The target is a DUF2171 domain-containing protein from Alphaproteobacteria.

Target sequence: MTADIFAIREHMEVIGKDGRHVGEVDHVLDRDIKLTRRDSEAIDGKHHLIPLDWVERVAPNERKVFLSCTQAEAEQRWRPVQ

Starting antibody Fv, with heavy (HC) and light (LC) chains each numbered sequentially: VH: QVQLVQSGAEVKKPGSSVKVSCKASGGTFSTFVFSWVRQAPGQGLEWMGWINPLRGETNYAQKFQGRVIITADESSNTAYMELNSLKSEDTAVYYCAKIEKRSRYGGGGGGSVIDPIWGQGTMVTVSS VL: DIVLTQTPLSLPVSLGDQASISCRSSQSDDDDSEEPVAHWYLQKPGQSPKLLIYKTSNRASGVPDRFSGSGSGTDFTLKISRVEAEDLGVYFCSQINHRGTYTFGAGTKLELK

Structure prediction before any mutation:
């Protein structure tokens, strides 16, 4: 099953399968979405990477990217950019 | 509601080490970073470093690199800060802080709510 | 590393006054192109610091609306519309860089005349 990852654009909201906010798209990389620092500025200050494999659905008209995991699962498994 | 309780005050000699504990109760121990901040008497806040307990990742302020070791023990919900080679200028109150982040539902226009929780502070006095 | 310069270092007020505290950042413009933000803490005597404002303008939970934050570029401001006794203490601005390094300003002591 292939989500339309080519519809992912800067500033789209990334949402877990539980409907909760995960982050905002900064750039799409080869295998990952790089999130902006907006949701980490008061925590670790780093960008985080969401694997494209976690993307369940892209809704360009809503400006949203939906993950197959919950917000909590994403934040437990995502990787910081070093 | 999360609370952070730190170990008691300590008096140390120059050249020794101190290890301050910070026990979290309530909430989720491993969700985000534990940060350590110190404050010398009459002075401002000075960030020392943080640990992400889930990954074991640490980040230290350059000033303390090589002297500070921050660790965490998930089984006891406790973070630790060890400062080595103590000098008189290390006399300070040492705080731990944990960021609680609650994500809102998407489409609301706002990101997560940030709620930092601070420990009560631990006075460390370094004197001859 | 970021350097945060707060002005003034001491701010004597009467209760009911407006108060304004500035924080200027040395943060570089080439730091990943995101708009810089600052956070504000209040430390009352004998207490741990408490977050007031995060990401420049967002009030933390339980913070009265007489507190407001603003800023753009490298200049950030905290305003108190009517100072109350519970607002006295030391105010710190802070930033975190993209490598996860925190910096605090030197603090501004809000005190009675």
């Amino acid at each position: 099953m292939t989500a339309d990852i080519f519809a992912i654009r800067e500033h789209m909201e990334v949402i877990g399968k539980d409907g909760r906010h995960v982050g905002e798209v900064d750039h799409v990389l080869d295998r990952d979405i790089k999130l902006t620092r907006r949701d980490s500025e008061a925590i670790d200050g780093k960008h985080h990477l969401i694997p494209l494999d976690w993307v369940e659905r892209v809704a360009p008209n809503e400006r949203k990217v939906f993950l197959s995991c919950t917000q909590a699962e994403a934040e437990q498994r995502w990787r910081p950019v070093q | 509601q999360v609370q952070l309780v730190q170990s008691g005050a300590e008096v140390k000699k120059p050249g020794s080490s101190v290890k301050v504990s910070c026990k979290a109760s309530g909430g989720t121990f491993s969700t985000f970073v534990f940060s350590w901040v110190r404050q010398a008497p009459g002075q401002g806040l000075e960030w020392m470093g943080w640990i992400n307990p889930l990954r074991g990742e640490t980040n230290y302020a350059q000033k303390f690199q090589g002297r500070v070791i921050i660790t965490a023990d998930e089984s006891s919900n406790t973070a630790y800060m060890e400062l080595n080679s103590l000098k008189s200028e290390d006399t300070a109150v040492y705080y731990c802080a944990k960021i609680e982040k609650r994500s809102r539902y998407g489409g609301g226009g706002g990101g997560s709510v940030i709620d930092p929780i601070w420990g009560q502070g631990t006075m460390v006095t370094v004197s001859s | 590393d970021i350097v945060l310069t707060q002005t003034p270092l001491s701010l004597p007020v009467s209760l009911g006054d407006q108060a304004s505290i500035s924080c200027r950042s040395s943060q570089s413009d080439d730091d990943d192109s995101e708009e810089p933000v600052a956070h504000w803490y209040l430390q009352k005597p004998g207490q741990s610091p408490k977050l007031l404002i995060y990401k420049t303008s967002n009030r933390a939970s339980g913070v009265p609306d007489r507190f407001s934050g603003s800023g753009s570029g490298t200049d950030f401001t905290l305003k108190i519309s009517r100072v109350e006794a519970e607002d006295l203490g030391v105010y710190f601005c802070s930033q975190i860089n993209h490598r996860g390094t925190y910096t605090f300003g030197a603090g501004t002591k809000l005190e009675l005349k």

All structures and binding effects described here are computational predictions, with no experimental measurements behind them.

The first trial, LC N97Y, is predicted to bind worse than the starting baseline. LC Asn97, in CDR-L3, uses its backbone to hydrogen-bond to the target's Arg37. Tyrosine has the same backbone atoms, but the variant cannot be placed on the target with confidence, so poor accommodation of the ring is only a guess.

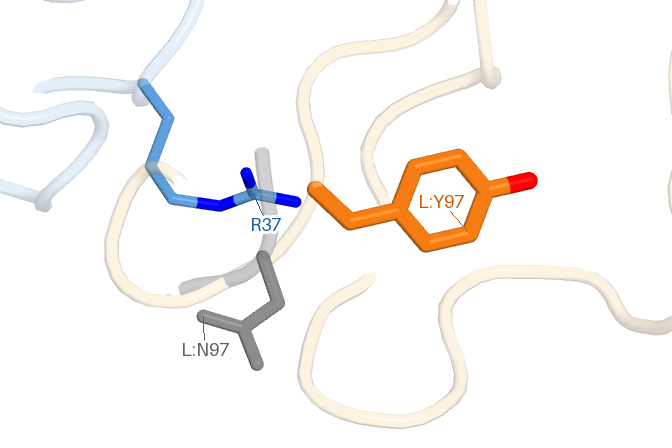
LC N97Y beside target Arg37, with the old side chain in gray, the new one in orange and target residues in blue. Dashes in these pictures mark polar contacts in a single prediction; the text follows the consensus of the predictions, so the two can differ.

With HC G107L in CDR-H3, predicted affinity decreases. The glycine's backbone hydrogen bond to target Glu13 disappears, and the leucine merely grazes target Lys64. HC Tyr105 gains a hydrogen bond to target Arg20, apparently too little compensation. The loop may need glycine's flexibility here.

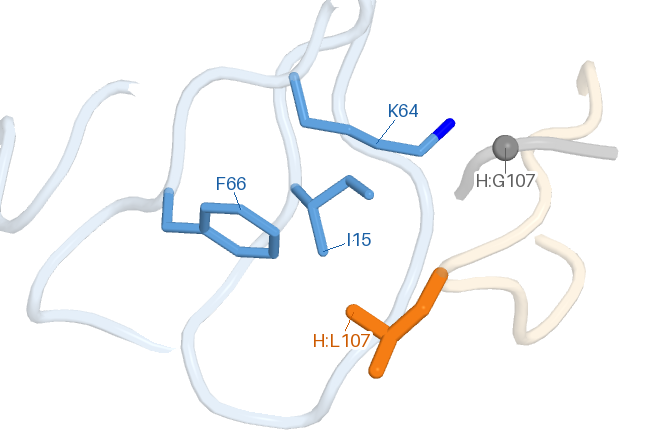
HC G107L with target Ile15, Lys64 and Phe66, the old binder superposed on the new pose.

HC K101R is expected to be a weaker binder. This CDR-H3 lysine lies against target Ile43 and forms a salt bridge with Glu75. Arginine keeps both and adds a bridge to target Asp39, but HC Trp50 leaves target Lys46, and LC His39 and LC Asn97 lose their hydrogen bonds. The larger head group probably disturbs the wider fit.

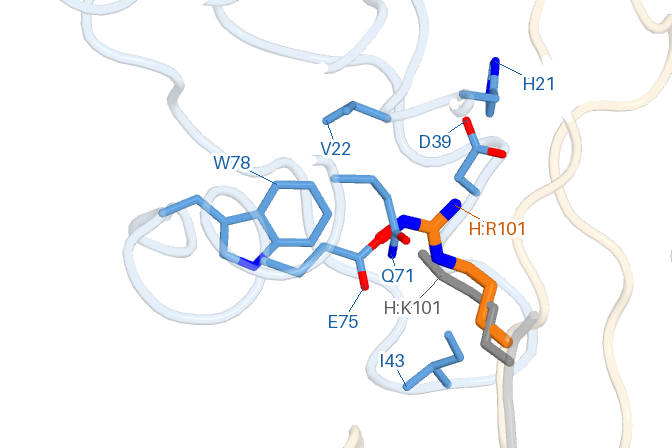
HC K101R among target His21, Val22, Asp39, Ile43, Gln71, Glu75 and Trp78.

The modelled interaction gets weaker with LC D32S in CDR-L1. The aspartate hydrogen-bonds to target His47, whereas serine only brushes target His27, so the carboxylate seems useful. HC Leu54 also loses contact with target Gln76.

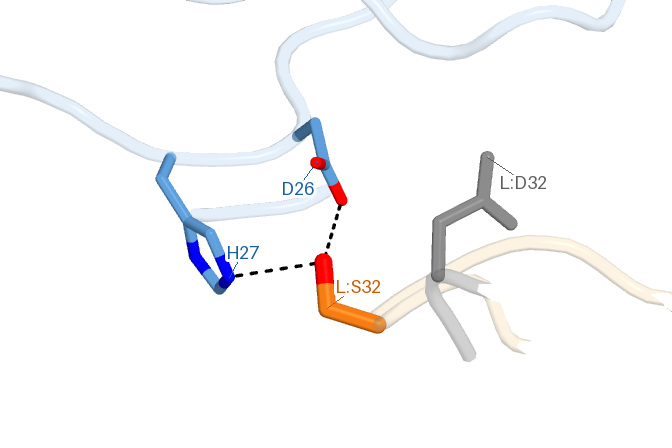
LC D32S near target Asp26 and His27, with the old binder overlaid on the new pose.

HC F29Y is predicted to bind better and becomes the baseline. Neither ring at this CDR-H1 position touches the target consistently. Elsewhere, HC Thr31 gains a hydrogen bond to target Glu75, HC Ser112 gains one to target Asp39, and HC Lys101 settles against that same aspartate, while HC Leu54 leaves target Gln76. I read this as an indirect effect on how the loops sit.

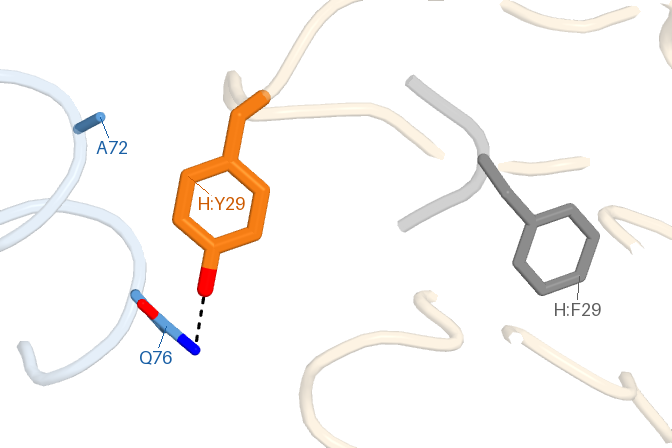
HC F29Y with target Ala72 and Gln76, the old binder superposed on the new pose.

HC Y105R leaves predicted affinity about the same, and the tyrosine stays. Its ring rests against target Gly19 and Arg20, while arginine only skims the stretch from Asp18 to His21. This CDR-H3 side chain appears to contribute little that is specific.

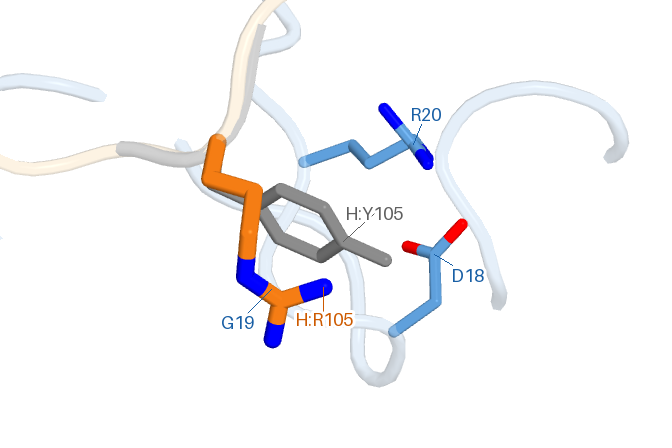
HC Y105R alongside target Asp18, Gly19 and Arg20.

For LC Y102N in CDR-L3, the modelled interaction is essentially unchanged, so the baseline stands. The tyrosine contacts target Ile43 and hydrogen-bonds to its backbone, and asparagine does neither. The contacts do not explain why this costs so little.

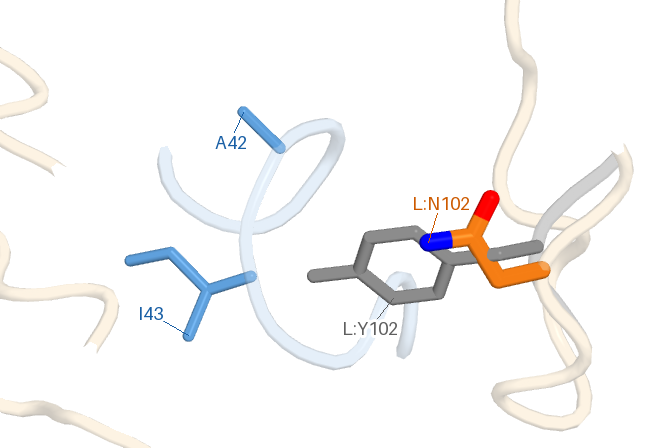
LC Y102N near target Ala42 and Ile43.

Predicted affinity decreases with LC R99E, also in CDR-L3. Both residues make only glancing contact with target Lys46. A glutamate near a lysine might look attractive, but no salt bridge forms, and nothing in the contacts accounts for the decline.

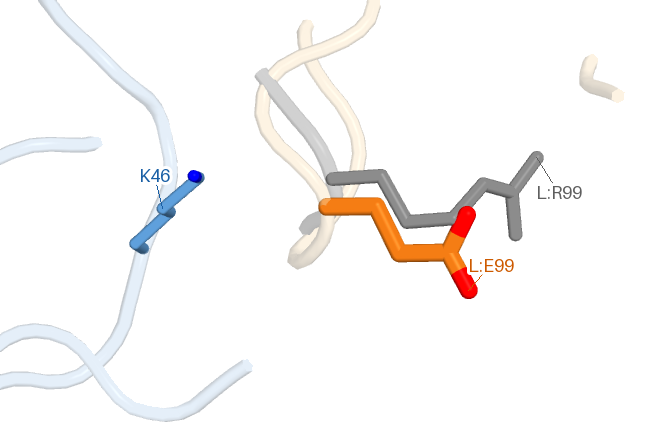
LC R99E and target Lys46.

HC G106R in CDR-H3 is predicted to bind about as well as the baseline and is not kept. The main-chain hydrogen bond to target Gly19 survives, and the new side chain lies across target Ile15 and Phe66. However, its charge comes close to target Arg57, and HC Gly107 loses its bond to target Glu13. Gains and losses plausibly cancel.

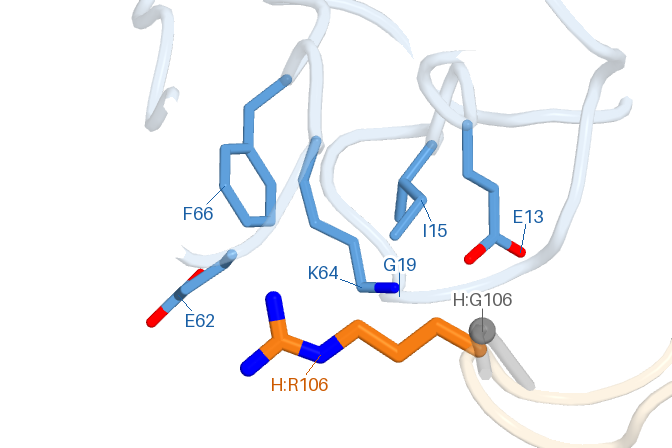
HC G106R among target Glu13, Ile15, Gly19, Glu62, Lys64 and Phe66.

With HC S112V, further along CDR-H3, predicted affinity holds level, and serine is retained. Valine trades the hydrogen bond to target Asp39 for simple packing, and HC Lys101 loses its contact with that residue. The hydroxyl therefore seems dispensable.

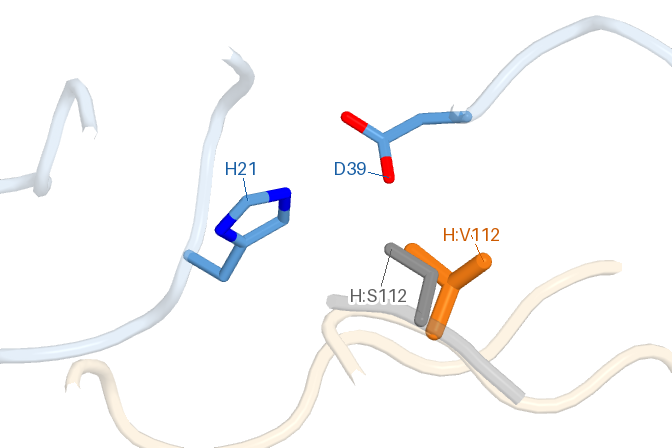
HC S112V with target His21 and Asp39.

HC I99P is expected to be a much weaker binder. The isoleucine, at the base of CDR-H3, makes hydrophobic contact with target Ile43, and the proline variant has no reliable placement on the target. Proline shortens the side chain, removes a backbone NH and restricts the main chain, any of which could be responsible.

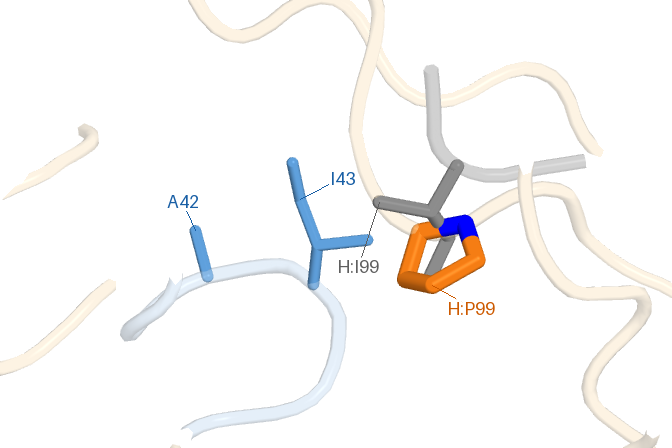
HC I99P near target Ala42 and Ile43, with the variant laid onto the earlier design's pose.

The modelled interaction gets stronger with HC G111S, which is carried forward. This CDR-H3 glycine grazes target His21 and Asp39, and the serine makes no lasting contact at all. What shifts is HC Ser103: it gives up its backbone-mediated bonds to target Arg20 and His21 and its packing against Gln71, instead forming side-chain hydrogen bonds to Arg20 and Gln71 and resting against Arg20. Serine may restrain this glycine-rich loop in a useful shape.

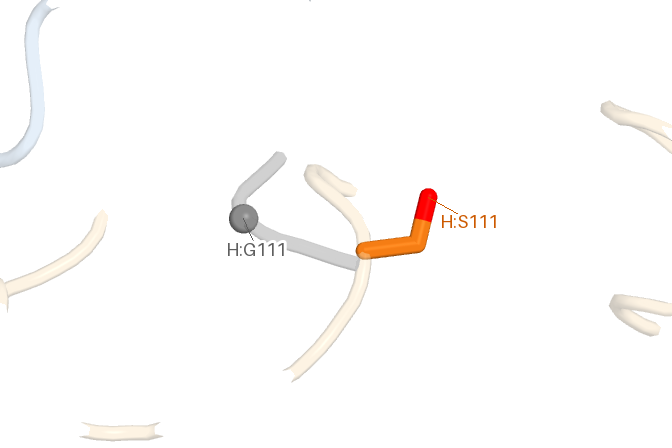
HC G111S, with the old binder overlaid on the new pose and no target residue close enough to draw.

HC W50R in CDR-H2 is predicted to bind far worse. The indole lies against target Asp44 and Lys46, and arginine retains only the Asp44 contact. HC Glu57 loses its salt bridge to target Lys46, and HC Thr31 lets go of target Ile43 and Glu75. New CDR-H3 contacts, including a bridge from HC Arg104 to target Glu13, do not rescue it. A broad, neutral ring probably suits this acid and base pair better than another positive charge.

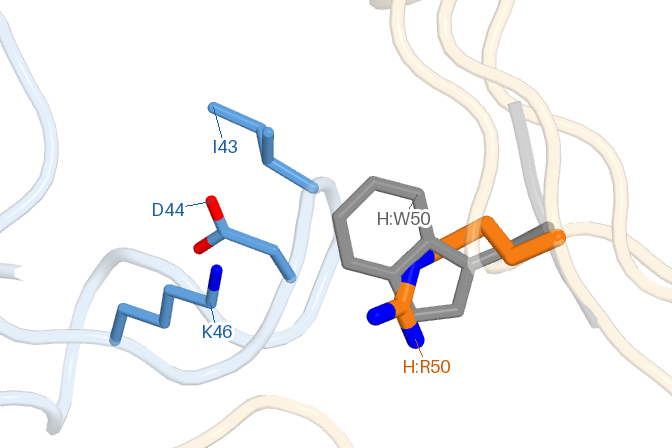
HC W50R against target Ile43, Asp44 and Lys46.

LC E35D makes no appreciable difference to predicted affinity and is set aside. Either acid sits at the fringe of target Glu41, so shortening this CDR-L1 side chain alters little.

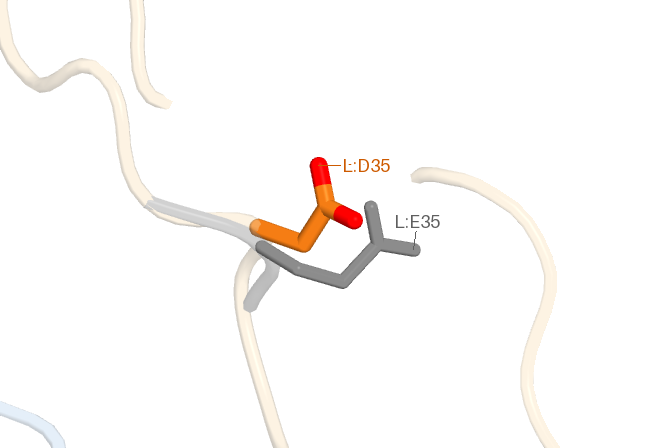
LC E35D, with no target residue near enough to be shown.

With HC T31Y in CDR-H1, predicted affinity increases, giving a new baseline. Threonine touches target Ile43 and hydrogen-bonds to Glu75. Tyrosine gives up that bond but fits among target Ser40, Ile43, Asp44, His48, Glu75 and Trp78, and hydrogen-bonds to Asp44. HC Ser30 also reaches target Ala72 and HC Lys101 bonds to the backbone of target Val22, although HC Ser103 and HC Tyr105 loosen their hold on target Arg20. A ring with a polar tip seems well matched to this partly hydrophobic, partly acidic pocket.

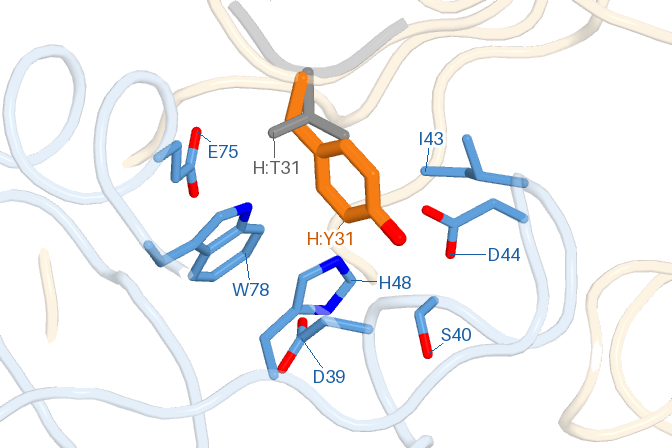
HC T31Y among target Asp39, Ser40, Ile43, Asp44, His48, Glu75 and Trp78.

LC E34D in CDR-L1 is expected to be an equally strong binder and is not adopted. Glutamate contacts target Thr36 and Arg37 and bonds to the Arg37 backbone, but sits near the like charges of target Asp26 and Glu41. Aspartate avoids those acids, keeps only the Arg37 packing and adds a hydrogen bond to target His47, apparently an even trade.

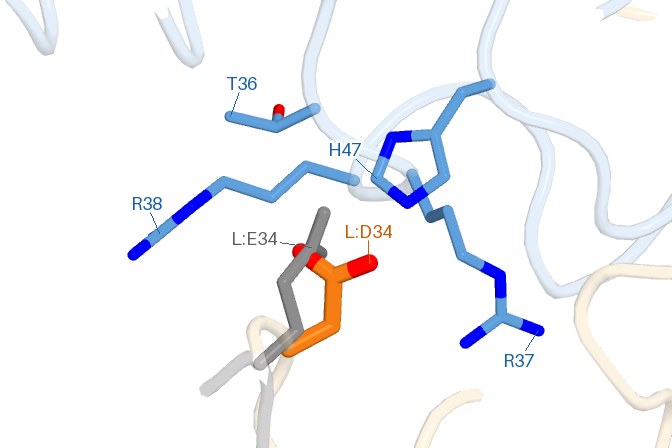
LC E34D with target Thr36, Arg37, Arg38 and His47.

The best design overall carries HC F29Y + T31Y + G111S and is predicted to bind far better than the start, with a confidently modelled interface.

Final sequence: VH: QVQLVQSGAEVKKPGSSVKVSCKASGGTYSYFVFSWVRQAPGQGLEWMGWINPLRGETNYAQKFQGRVIITADESSNTAYMELNSLKSEDTAVYYCAKIEKRSRYGGGGGSSVIDPIWGQGTMVTVSS VL: DIVLTQTPLSLPVSLGDQASISCRSSQSDDDDSEEPVAHWYLQKPGQSPKLLIYKTSNRASGVPDRFSGSGSGTDFTLKISRVEAEDLGVYFCSQINHRGTYTFGAGTKLELK

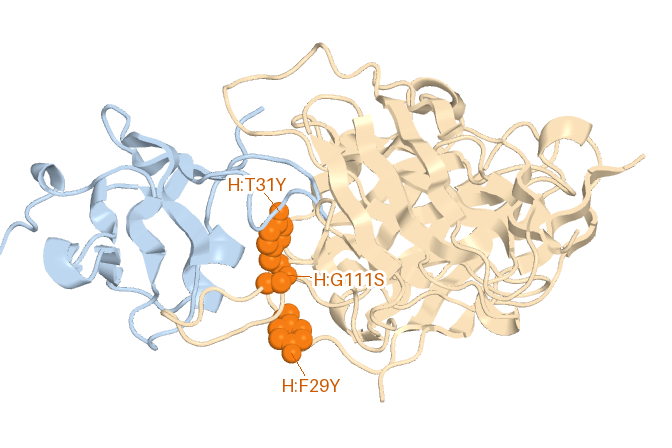
The whole final complex, with the target in pale blue, the binder in pale orange and the side chains that differ from the start as orange spheres.

The predictions favor a binder that wraps the target loop from Arg37 to Lys46, with Ile43 at the centre. They favor tyrosine at HC 31 to fill the pocket beside target Ile43 and Asp44, tryptophan at HC 50 across target Asp44 and Lys46, isoleucine at HC 99 against target Ile43, and lysine at HC 101 paired with target Glu75. CDR-H3 also runs along target Gly19 to His21 through backbone hydrogen bonds, with glycine preferred to leucine at HC 107. Away from direct contact, HC Tyr29 and HC Ser111 are favored, probably for shaping the loops.

The light chain covers target Arg37 to Ile43, and the predictions favor keeping LC Asp32, Asn97 and Arg99, while the substitutions tried at LC 34, 35 and 102 and HC 105, 106 and 112 are tolerated. They argue most strongly against proline at HC 99 and arginine at HC 50, and they caution against adding a salt bridge at the expense of the surrounding fit.